Engineer: The target is a bacterial protein with an outer membrane beta-barrel domain. Its sequence is: MLLLILSSTAYLTGMGGAISPMERPENIFINPASISKRIVHITFYRPFNIEDFYKGDLYSSFILKGVNLGFGLNATRVNRGYTRVISAIGIKYGIFGVSLSQKYESAPASKSFILNYDWNAGIRFSLRGFAFALSRERLGFGFITSGGSLSFETTPDFKKFYAGVEFIVNRVISGSAGWMNGRPAIGLYLHNPRFDIEMGFLTNSDLGETTIVSVGWRL

The starting design is a 92-residue helical minibinder: KGKLAKEYLEYKDETGDVFEAVALMPAYFFKLMKKVKDDPEKKKEVIKEHRENLEEFLENLPPEERKELFENFPEVKNPDKYIKELVEEFNE

Predicted starting complex, target first:
């Protein structure tokens, strides 16, 4: 199983899929060394604004005795009987992370369930705002400041490219523009000390646009 | 318009999941059919296009993924029959 869930959250989408240099909860599926510290984060949307096609996720993370623990759940439902649930657990210690994941699927014609298991491992380190991230599936580089961030990511075979830039407008508002392997994306983010509201917008000229909404609550 | 088959193949590659990509097809088909339900000529075009795109998608799947798909989702082996069943379902 490839581990990438590229349209999981509004922030992931708005940054064009290039988030492994950042500390984000959805990195449990991309690079476990890049998971966030203390958060509960929820997303819901309809891919390509298609009726009866739904996606949602739940991420959480916290620290226990200097070890960062992460959890992720991503679900897809198509009303014609398709269901997919991907779950993961992971740990981050220092610059290192490891994760285990499970994919459950129920296809329309199948009378049985399909289960797959996988793992990921990675490193992330940063110095003076520069961040490098490497996992089984992604190479990432970022520059993170108080005024914004720039992120770039590629697959190890260098066939897929992801980029994002976030601009901090003020304490409450930030926005982003992204390039998700050929597709433009935009994000708008509202912040306060306890939670964030995130909106992402991804275009597709043939299938339609996707609007994604997420809420993150800091613990 | 082989673009739609390309989009489904790209979605399969990005999600890593052939079953989700195949599940996307009828959902998108119904979206288009709703838009053109009052125009019989456009309905015929949408039906033809989706049949052709399903055929092209299946032809361009890696053999291992196609085998897995057919084992767990056998109705897509026959695109003509599958699309006809979707049309019947839409008209209900």
């Amino acid at each position: 199983m490839l581990l990438l869930i590229l349209s999981s959250t509004a922030y992931l989408t708005g940054m064009g899929g290039a988030i492994s240099p950042m500390e984000r909860p959805e990195n449990i599926f991309i690079n476990p060394a890049s998971i966030s510290k203390r958060i509960v984060h929820i997303t819901f949307y309809r891919p390509f604004n298609i009726e009866d096609f739904y996606k949602g996720d739940l991420y959480s993370s916290f620290i226990l005795k200097g070890v960062n623990l992460g959890f992720g759940l991503n679900a897809t439902r198509v009303n014609r009987g398709y269901t997919r649930v991907i779950s993961a657990i992971g740990i981050k210690y220092g610059i290192f992370g490891v994760s285990l994941s499970q994919k459950y699927e129920s296809a329309p014609a199948s009378k049985s369930f399909i289960l797959n298991y996988d793992w990921n491992a990675g490193i992330r380190f940063s110095l003076r705002g520069f961040a490098f991230a490497l996992s089984r599936e992604r190479l990432g580089f970022g520059f993170i400041t108080s005024g914004g961030s720039l992120s770039f990511e590629t697959t190890p075979d260098f066939k897929k490219f992801y980029a994002g830039v976030e601009f901090i407008v003020n304490r409450v508002i930030s926005g982003s523009a992204g390039w998700m392997n050929g597709r433009p994306a935009i994000g708008l983010y509202l912040h306060n000390p306890r939670f964030d509201i995130e909106m992402g917008f991804l275009t597709n000229s043939d299938l339609g646009e996707t609007t994604i909404v997420s809420v993150g609550w800091r613990l | 318009k082989g673009k739609l088959a390309k989009e489904y193949l790209e979605y399969k590659d990005e999600t890593g999941d052939v079953f989700e990509a195949v599940a996307l097809m009828p959902a998108y088909f119904f979206k288009l059919m709703k838009k053109v339900k009052d125009d019989p000529e456009k309905k015929k075009e949408v039906i033809k296009e989706h049949r052709e795109n399903l055929e092209e998608f299946l032809e361009n799947l890696p053999p291992e993924e196609r085998k897995e798909l057919f084992e767990n989702f056998p109705e897509v082996k026959n695109p003509d029959k599958y699309i006809k069943e979707l049309v019947e379902e839409f008209n209900e």

Where does it sit?

Analyst: Across several target strands and loops, where hydrophobic Phe48, Phe53, Tyr82 and Leu207 lie among charged residues such as Lys55, Arg80, Glu105 and Asp206. All structures and binding effects here are computed predictions, not measurements.

Engineer: In binder helix 1, Glu14 rests against target Leu6 and hydrogen-bonds to Tyr162 and Asn181. Does E14K help or hurt?

Analyst: It hurts predicted binding. The lysine only grazes target Ile5, Met180 and Leu202, so losing the hydrogen bonds probably costs it. The starting design remains the incumbent, our best so far.

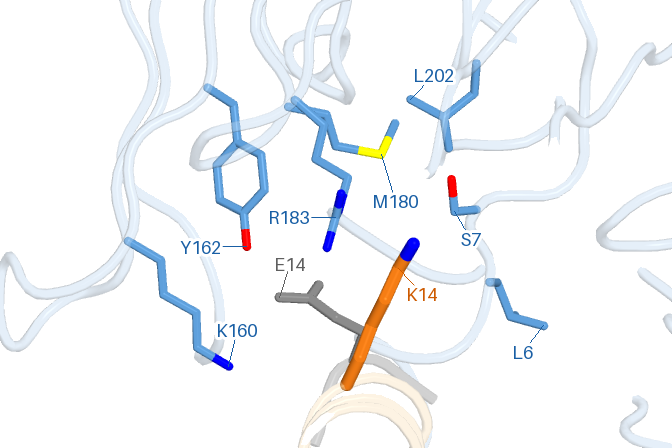
E14K near target Leu6, Tyr162 and Arg183, with the old side chain gray, the new one orange and target residues blue. The close-ups each come from a single predicted structure, whose polar contacts are dashed; a bond that most other predictions lack is treated as absent in the text.

Engineer: The binder's own Tyr82, in helix 5, has no lasting target contact. Does Y82S enhance binding?

Analyst: Yes, it enhances predicted binding and joins the incumbent. The serine makes no steady contact either. Binder Leu4 now meets target Asp206, but the contacts don't really explain the gain.

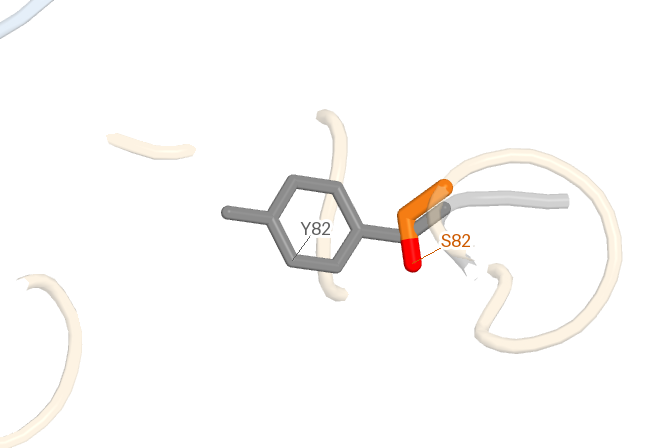
Y82S on the binder, with no target residue close enough to draw.

Engineer: Binder Tyr11 lies against target Leu6 and Phe48, while binder loop residue Asp17 forms salt bridges with target Arg84 and Lys103, near Glu105. Before I order Y11L with D17R, does the pair hurt?

Analyst: Yes, modelled binding suffers. Leu11 touches target Ile5 instead, and Arg17 pairs with target Glu105 but sits near positive Lys103. Lost aromatic packing or the charge reversal could be responsible.

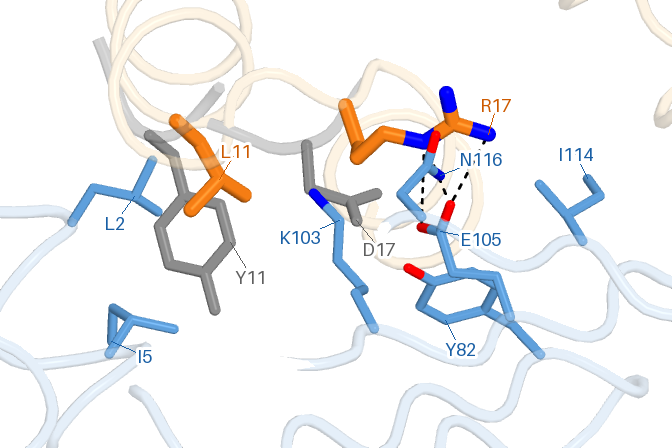
Y11L and D17R with target Ile5, Lys103 and Glu105.

Engineer: Binder Leu24, in helix 2, nestles against target Phe48 and Phe53; binder Leu86, in helix 5, has no stable contact. Is L24R with L86K a gain-of-binding variant?

Analyst: No, it is predicted to lose heavily, and there is no reliable pose to read contacts from. A charge in that aromatic patch is a plausible cause, though L86K may contribute.

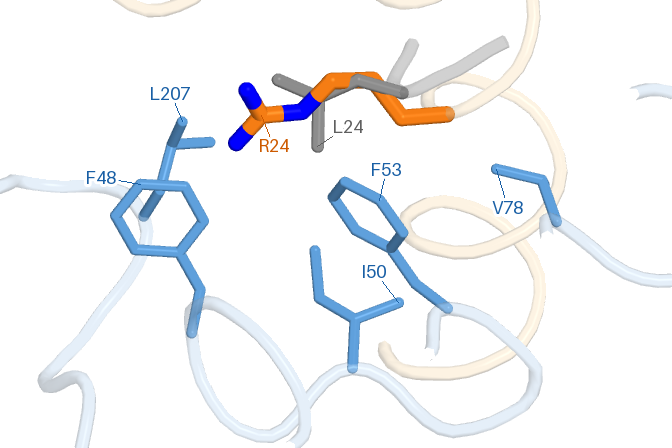
L24R with target Phe48, Ile50 and Phe53.

Engineer: Binder Glu89, in helix 5, forms a salt bridge with target Arg80. Is E89Y, combined with L24G at that aromatic patch, predicted to be the better binder?

Analyst: No, predicted far worse. Tyr89 leans on target Arg80, while Gly24 hardly reaches target Phe53. Glycine removes packing and may loosen the helix. Both variants at position 24 suggest leucine matters, though neither isolates it.

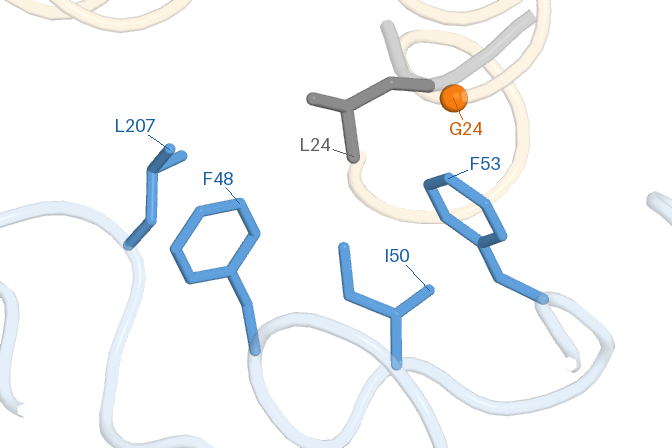
L24G with target Phe48 and Phe53.

Engineer: Binder Asp17 still has its salt bridges, and Asn72 in helix 4 touches target Ile114. Does D17Q with N72D help or hurt?

Analyst: It hurts badly in the prediction. The binder's placement is too uncertain to describe contacts or blame either mutation.

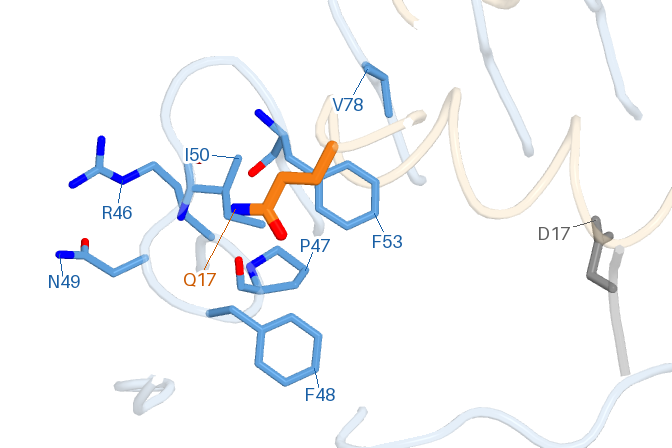
D17Q, overlaid on the earlier design's pose, with target Phe48, Ile50 and Phe53.

Engineer: Binder Leu4, in helix 1, contacts target Asp206 and Leu207. Does L4N enhance binding?

Analyst: No, predicted binding is essentially unaltered, so the incumbent stays. Asparagine still reaches target Leu207, and binder Glu7 shifts its hydrogen bonding from target Asn204 to Ser205 and the Asp206 backbone. Position 4 apparently needn't be hydrophobic.

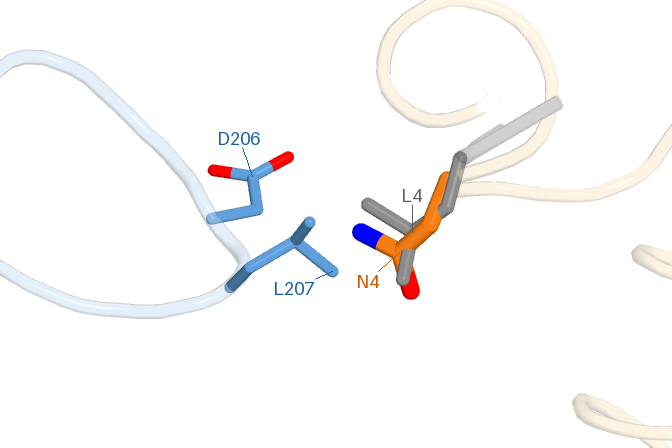
L4N beside target Asp206 and Leu207.

Engineer: Binder Glu7 pairs with target Arg183 and hydrogen-bonds to Asn204, but lies against negative Asp206. Binder Asp17 likewise has target Glu105 nearby. Before E7S with D17S goes on the order sheet, does it hurt?

Analyst: No, it is actually predicted to help, and both mutations carry forward. Ser7 hydrogen-bonds to target Asp206, and Ser17 to target Tyr82 and Glu105. The binder backbone at Thr15 and Gly16 now bonds to target Arg84 and Lys103. Small neutral side chains probably relieve repulsion and allow a close fit, which longer arginine and glutamine at 17 may not. Neither serine can be credited alone.

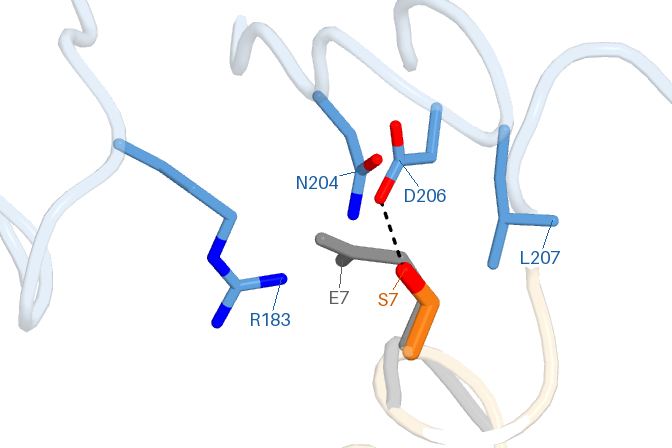
E7S with target Arg183, Asn204, Asp206 and Leu207.

Engineer: Binder Tyr8 rests on target Leu207, and Lys31 in helix 2 hydrogen-bonds to the target's Phe48 backbone. Should Y8M with K31L count as a gain-of-binding variant?

Analyst: No, the computed loss is large. Met8 keeps the Leu207 contact, but Leu31 only brushes target Ile50, and binder Gly16 loses its backbone bond. Lost hydrogen bonds may explain it, as may the missing ring.

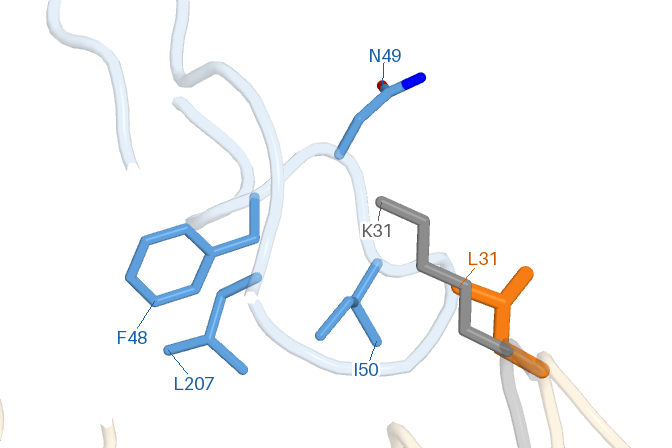
K31L near target Phe48, Asn49 and Ile50.

Engineer: Binder Glu20, in helix 2, forms salt bridges with target Lys55 and Arg84 and touches Thr76 and Tyr82. Is E20H predicted to bind better?

Analyst: No, predicted worse. Histidine fits against target Phe53, Thr76 and Tyr82, but the salt bridges go, as does binder Ser17's bond to Tyr82. Packing alone apparently cannot replace those polar contacts.

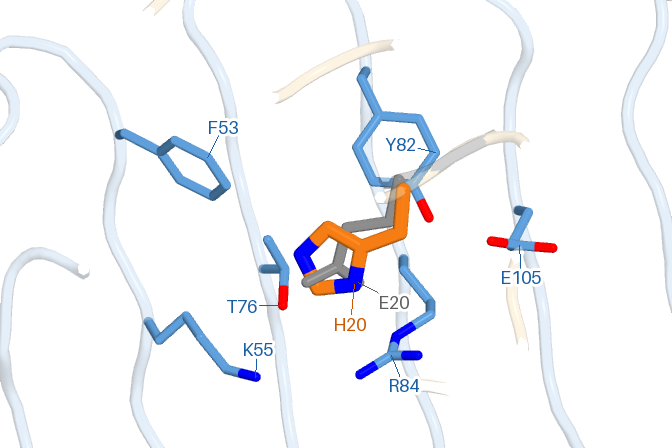
E20H among target Phe53, Lys55, Tyr82 and Arg84.

Engineer: Binder Phe19, in helix 2, lies on target Tyr82 and Ile114, while binder Leu86 skims target Arg80. Does F19I with L86M help or hurt?

Analyst: Neither, by prediction, so the incumbent stands. Ile19 contacts target Tyr82 and Ala107, and Met86 stays marginal. Keeping the Tyr82 contact may be enough.

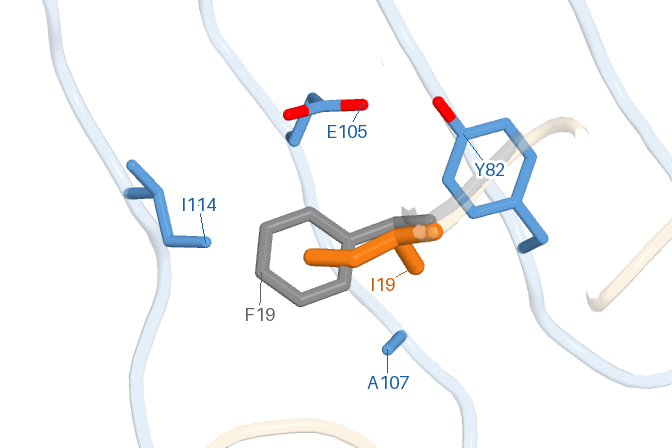
F19I with target Tyr82, Ala107 and Ile114.

Engineer: Binder Pro26, in helix 2, touches target Arg80. Does P26E, together with E20Q at the salt-bridging glutamate, enhance binding?

Analyst: Yes, it enhances modelled binding, making this the incumbent. Gln20 hydrogen-bonds to target Lys55 and Tyr82, Glu26 forms a salt bridge with target Arg80, and binder Leu86 settles against that arginine. Glutamine keeps polar contacts that histidine lacks, and removing proline may steady the helix. Their shares can't be separated.

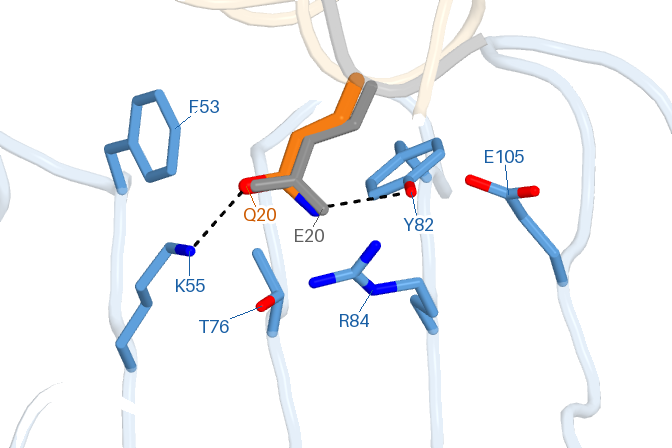
E20Q with target Lys55, Thr76 and Tyr82.

Engineer: Binder Ala27, in helix 2, just reaches target Ile50, Phe53 and Val78; Glu68 in helix 4 grazes target Ile114. Before I order A27Y with E68Q, does it hurt?

Analyst: Yes, predicted binding suffers greatly. Gln68 stays peripheral, while Tyr27 presses on target Ile50 and Asp52. Binder Lys31 loses its backbone bond, and binder Lys34 its salt bridge to target Glu51. The bulky ring probably disturbs the fit along that loop.

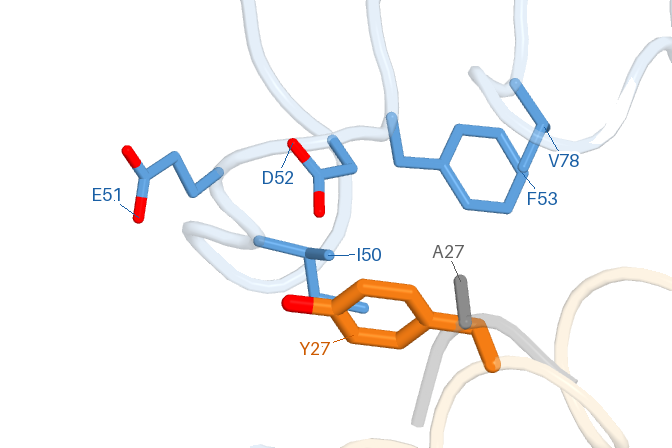
A27Y beside target Ile50, Glu51 and Asp52.

Engineer: Binder Glu26 pairs with target Arg80. Should E26Q be considered a gain-of-binding variant?

Analyst: No, it is predicted neutral, and Glu26 stays. Glutamine hydrogen-bonds to the same arginine, suggesting the charge is dispensable.

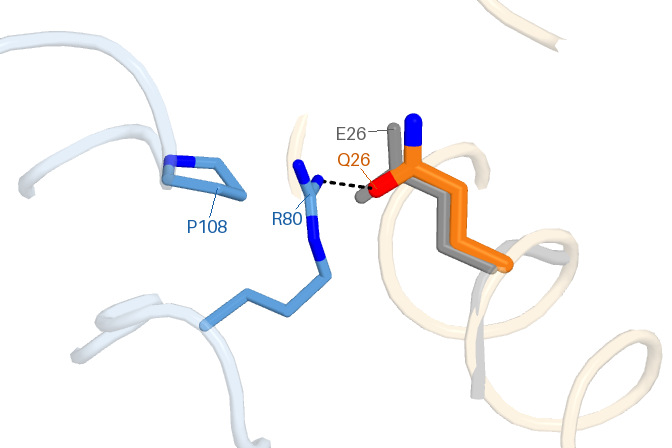
E26Q with target Arg80 and Pro108.

Engineer: Binder Glu89 also lies against target Arg80 in a salt bridge. Is E89A predicted to be the better binder?

Analyst: No, predicted comparable, so it isn't kept. Alanine scarcely reaches the arginine, but binder Glu26 may be partner enough.

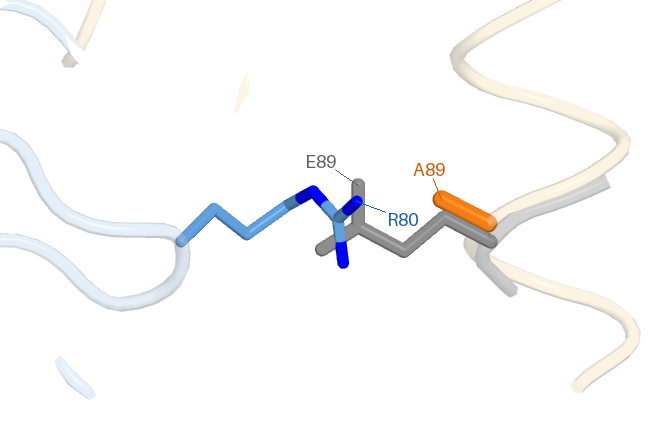
E89A beside target Arg80.

Engineer: Binder Leu4 touches target Asp206, and binder Phe19 contacts target Tyr82, Glu105 and Ile114. Does L4F with F19R help or hurt?

Analyst: Neither, as computed. Phe4 still meets target Asp206, and Arg19 lies along target Tyr82 and Ala107. Arginine's long stem may stand in for the ring.

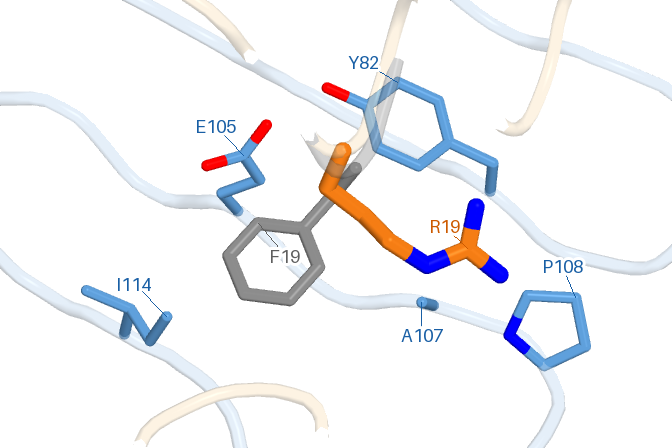
F19R with target Tyr82, Glu105 and Ala107.

Engineer: At that same Phe19 in the incumbent, does F19L alone enhance binding?

Analyst: No, expected binding is about the same. Leucine contacts target Tyr82, Glu105 and Ala107, so an aromatic side chain seems unnecessary here.

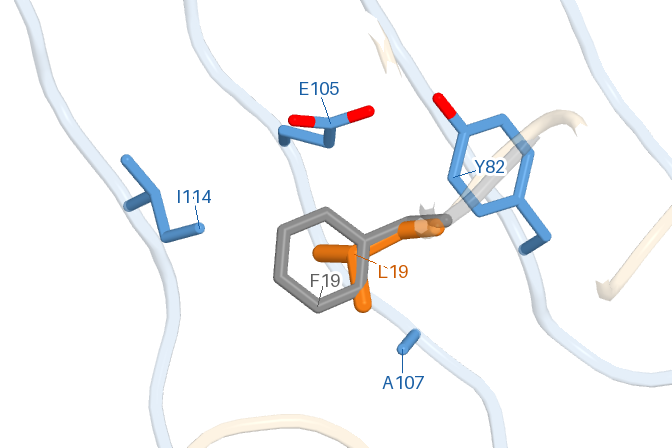
F19L with target Tyr82, Glu105, Ala107 and Ile114.

Engineer: In helix 1, binder Asp13 brushes target Leu4 and Lys160, and binder Glu14 now pairs with target Arg183. Before I order D13Q with E14D, does it hurt?

Analyst: No, the prediction is essentially neutral. Gln13 remains at the fringe, while Asp14 keeps the salt bridge and touches target Leu6. Given the result with lysine, charge probably matters more than length at 14.

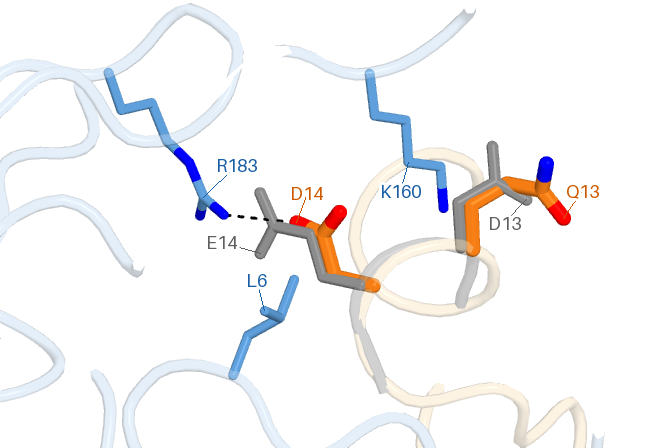
D13Q and E14D with target Leu6, Lys160 and Arg183.

Engineer: Which design is best overall?

Analyst: The one carrying Y82S, E7S, D17S, E20Q and P26E. It is predicted to bind far better than the start, with a confidently modelled interface: KGKLAKSYLEYKDETGSVFQAVALMEAYFFKLMKKVKDDPEKKKEVIKEHRENLEEFLENLPPEERKELFENFPEVKNPDKSIKELVEEFNE

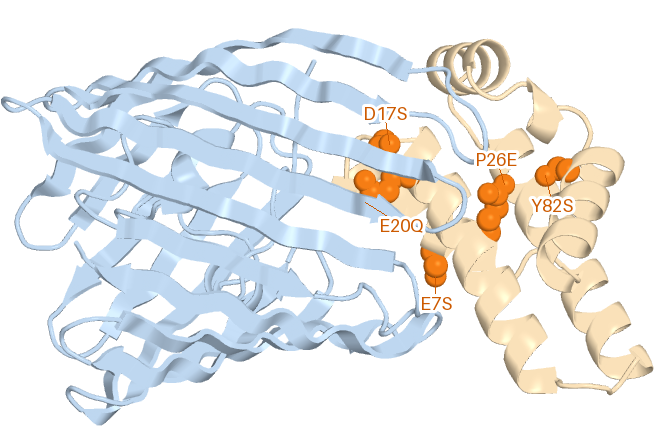
The final complex, with the target pale blue, the binder pale orange and side chains that differ from the start as orange spheres.

Engineer: What does this target want from a binder?

Analyst: The predictions favor an interface carried by helix 2: hydrophobic Leu24 against target Phe48 and Phe53, a small residue at 27, and Lys31 and Lys34 holding the target's Phe48 backbone and Glu51. They also favor glutamine at 20 for target Lys55 and Tyr82, and glutamate or glutamine at 26 for target Arg80.

Beyond that helix, they favor small hydrogen-bonding residues at 7 and 17, facing target Asp206 and Glu105, an acid at 14, and keeping the tyrosines at 8 and 11. Serine at binder position 82 is favored for no evident reason, while 4, 19 and 89 tolerate the substitutions tried.

They disfavor lysine at 14 and histidine at 20. With less certainty, because these mutations come in pairs, they also argue against long side chains at 17, arginine or glycine at 24, bulk at 27 and leucine at 31.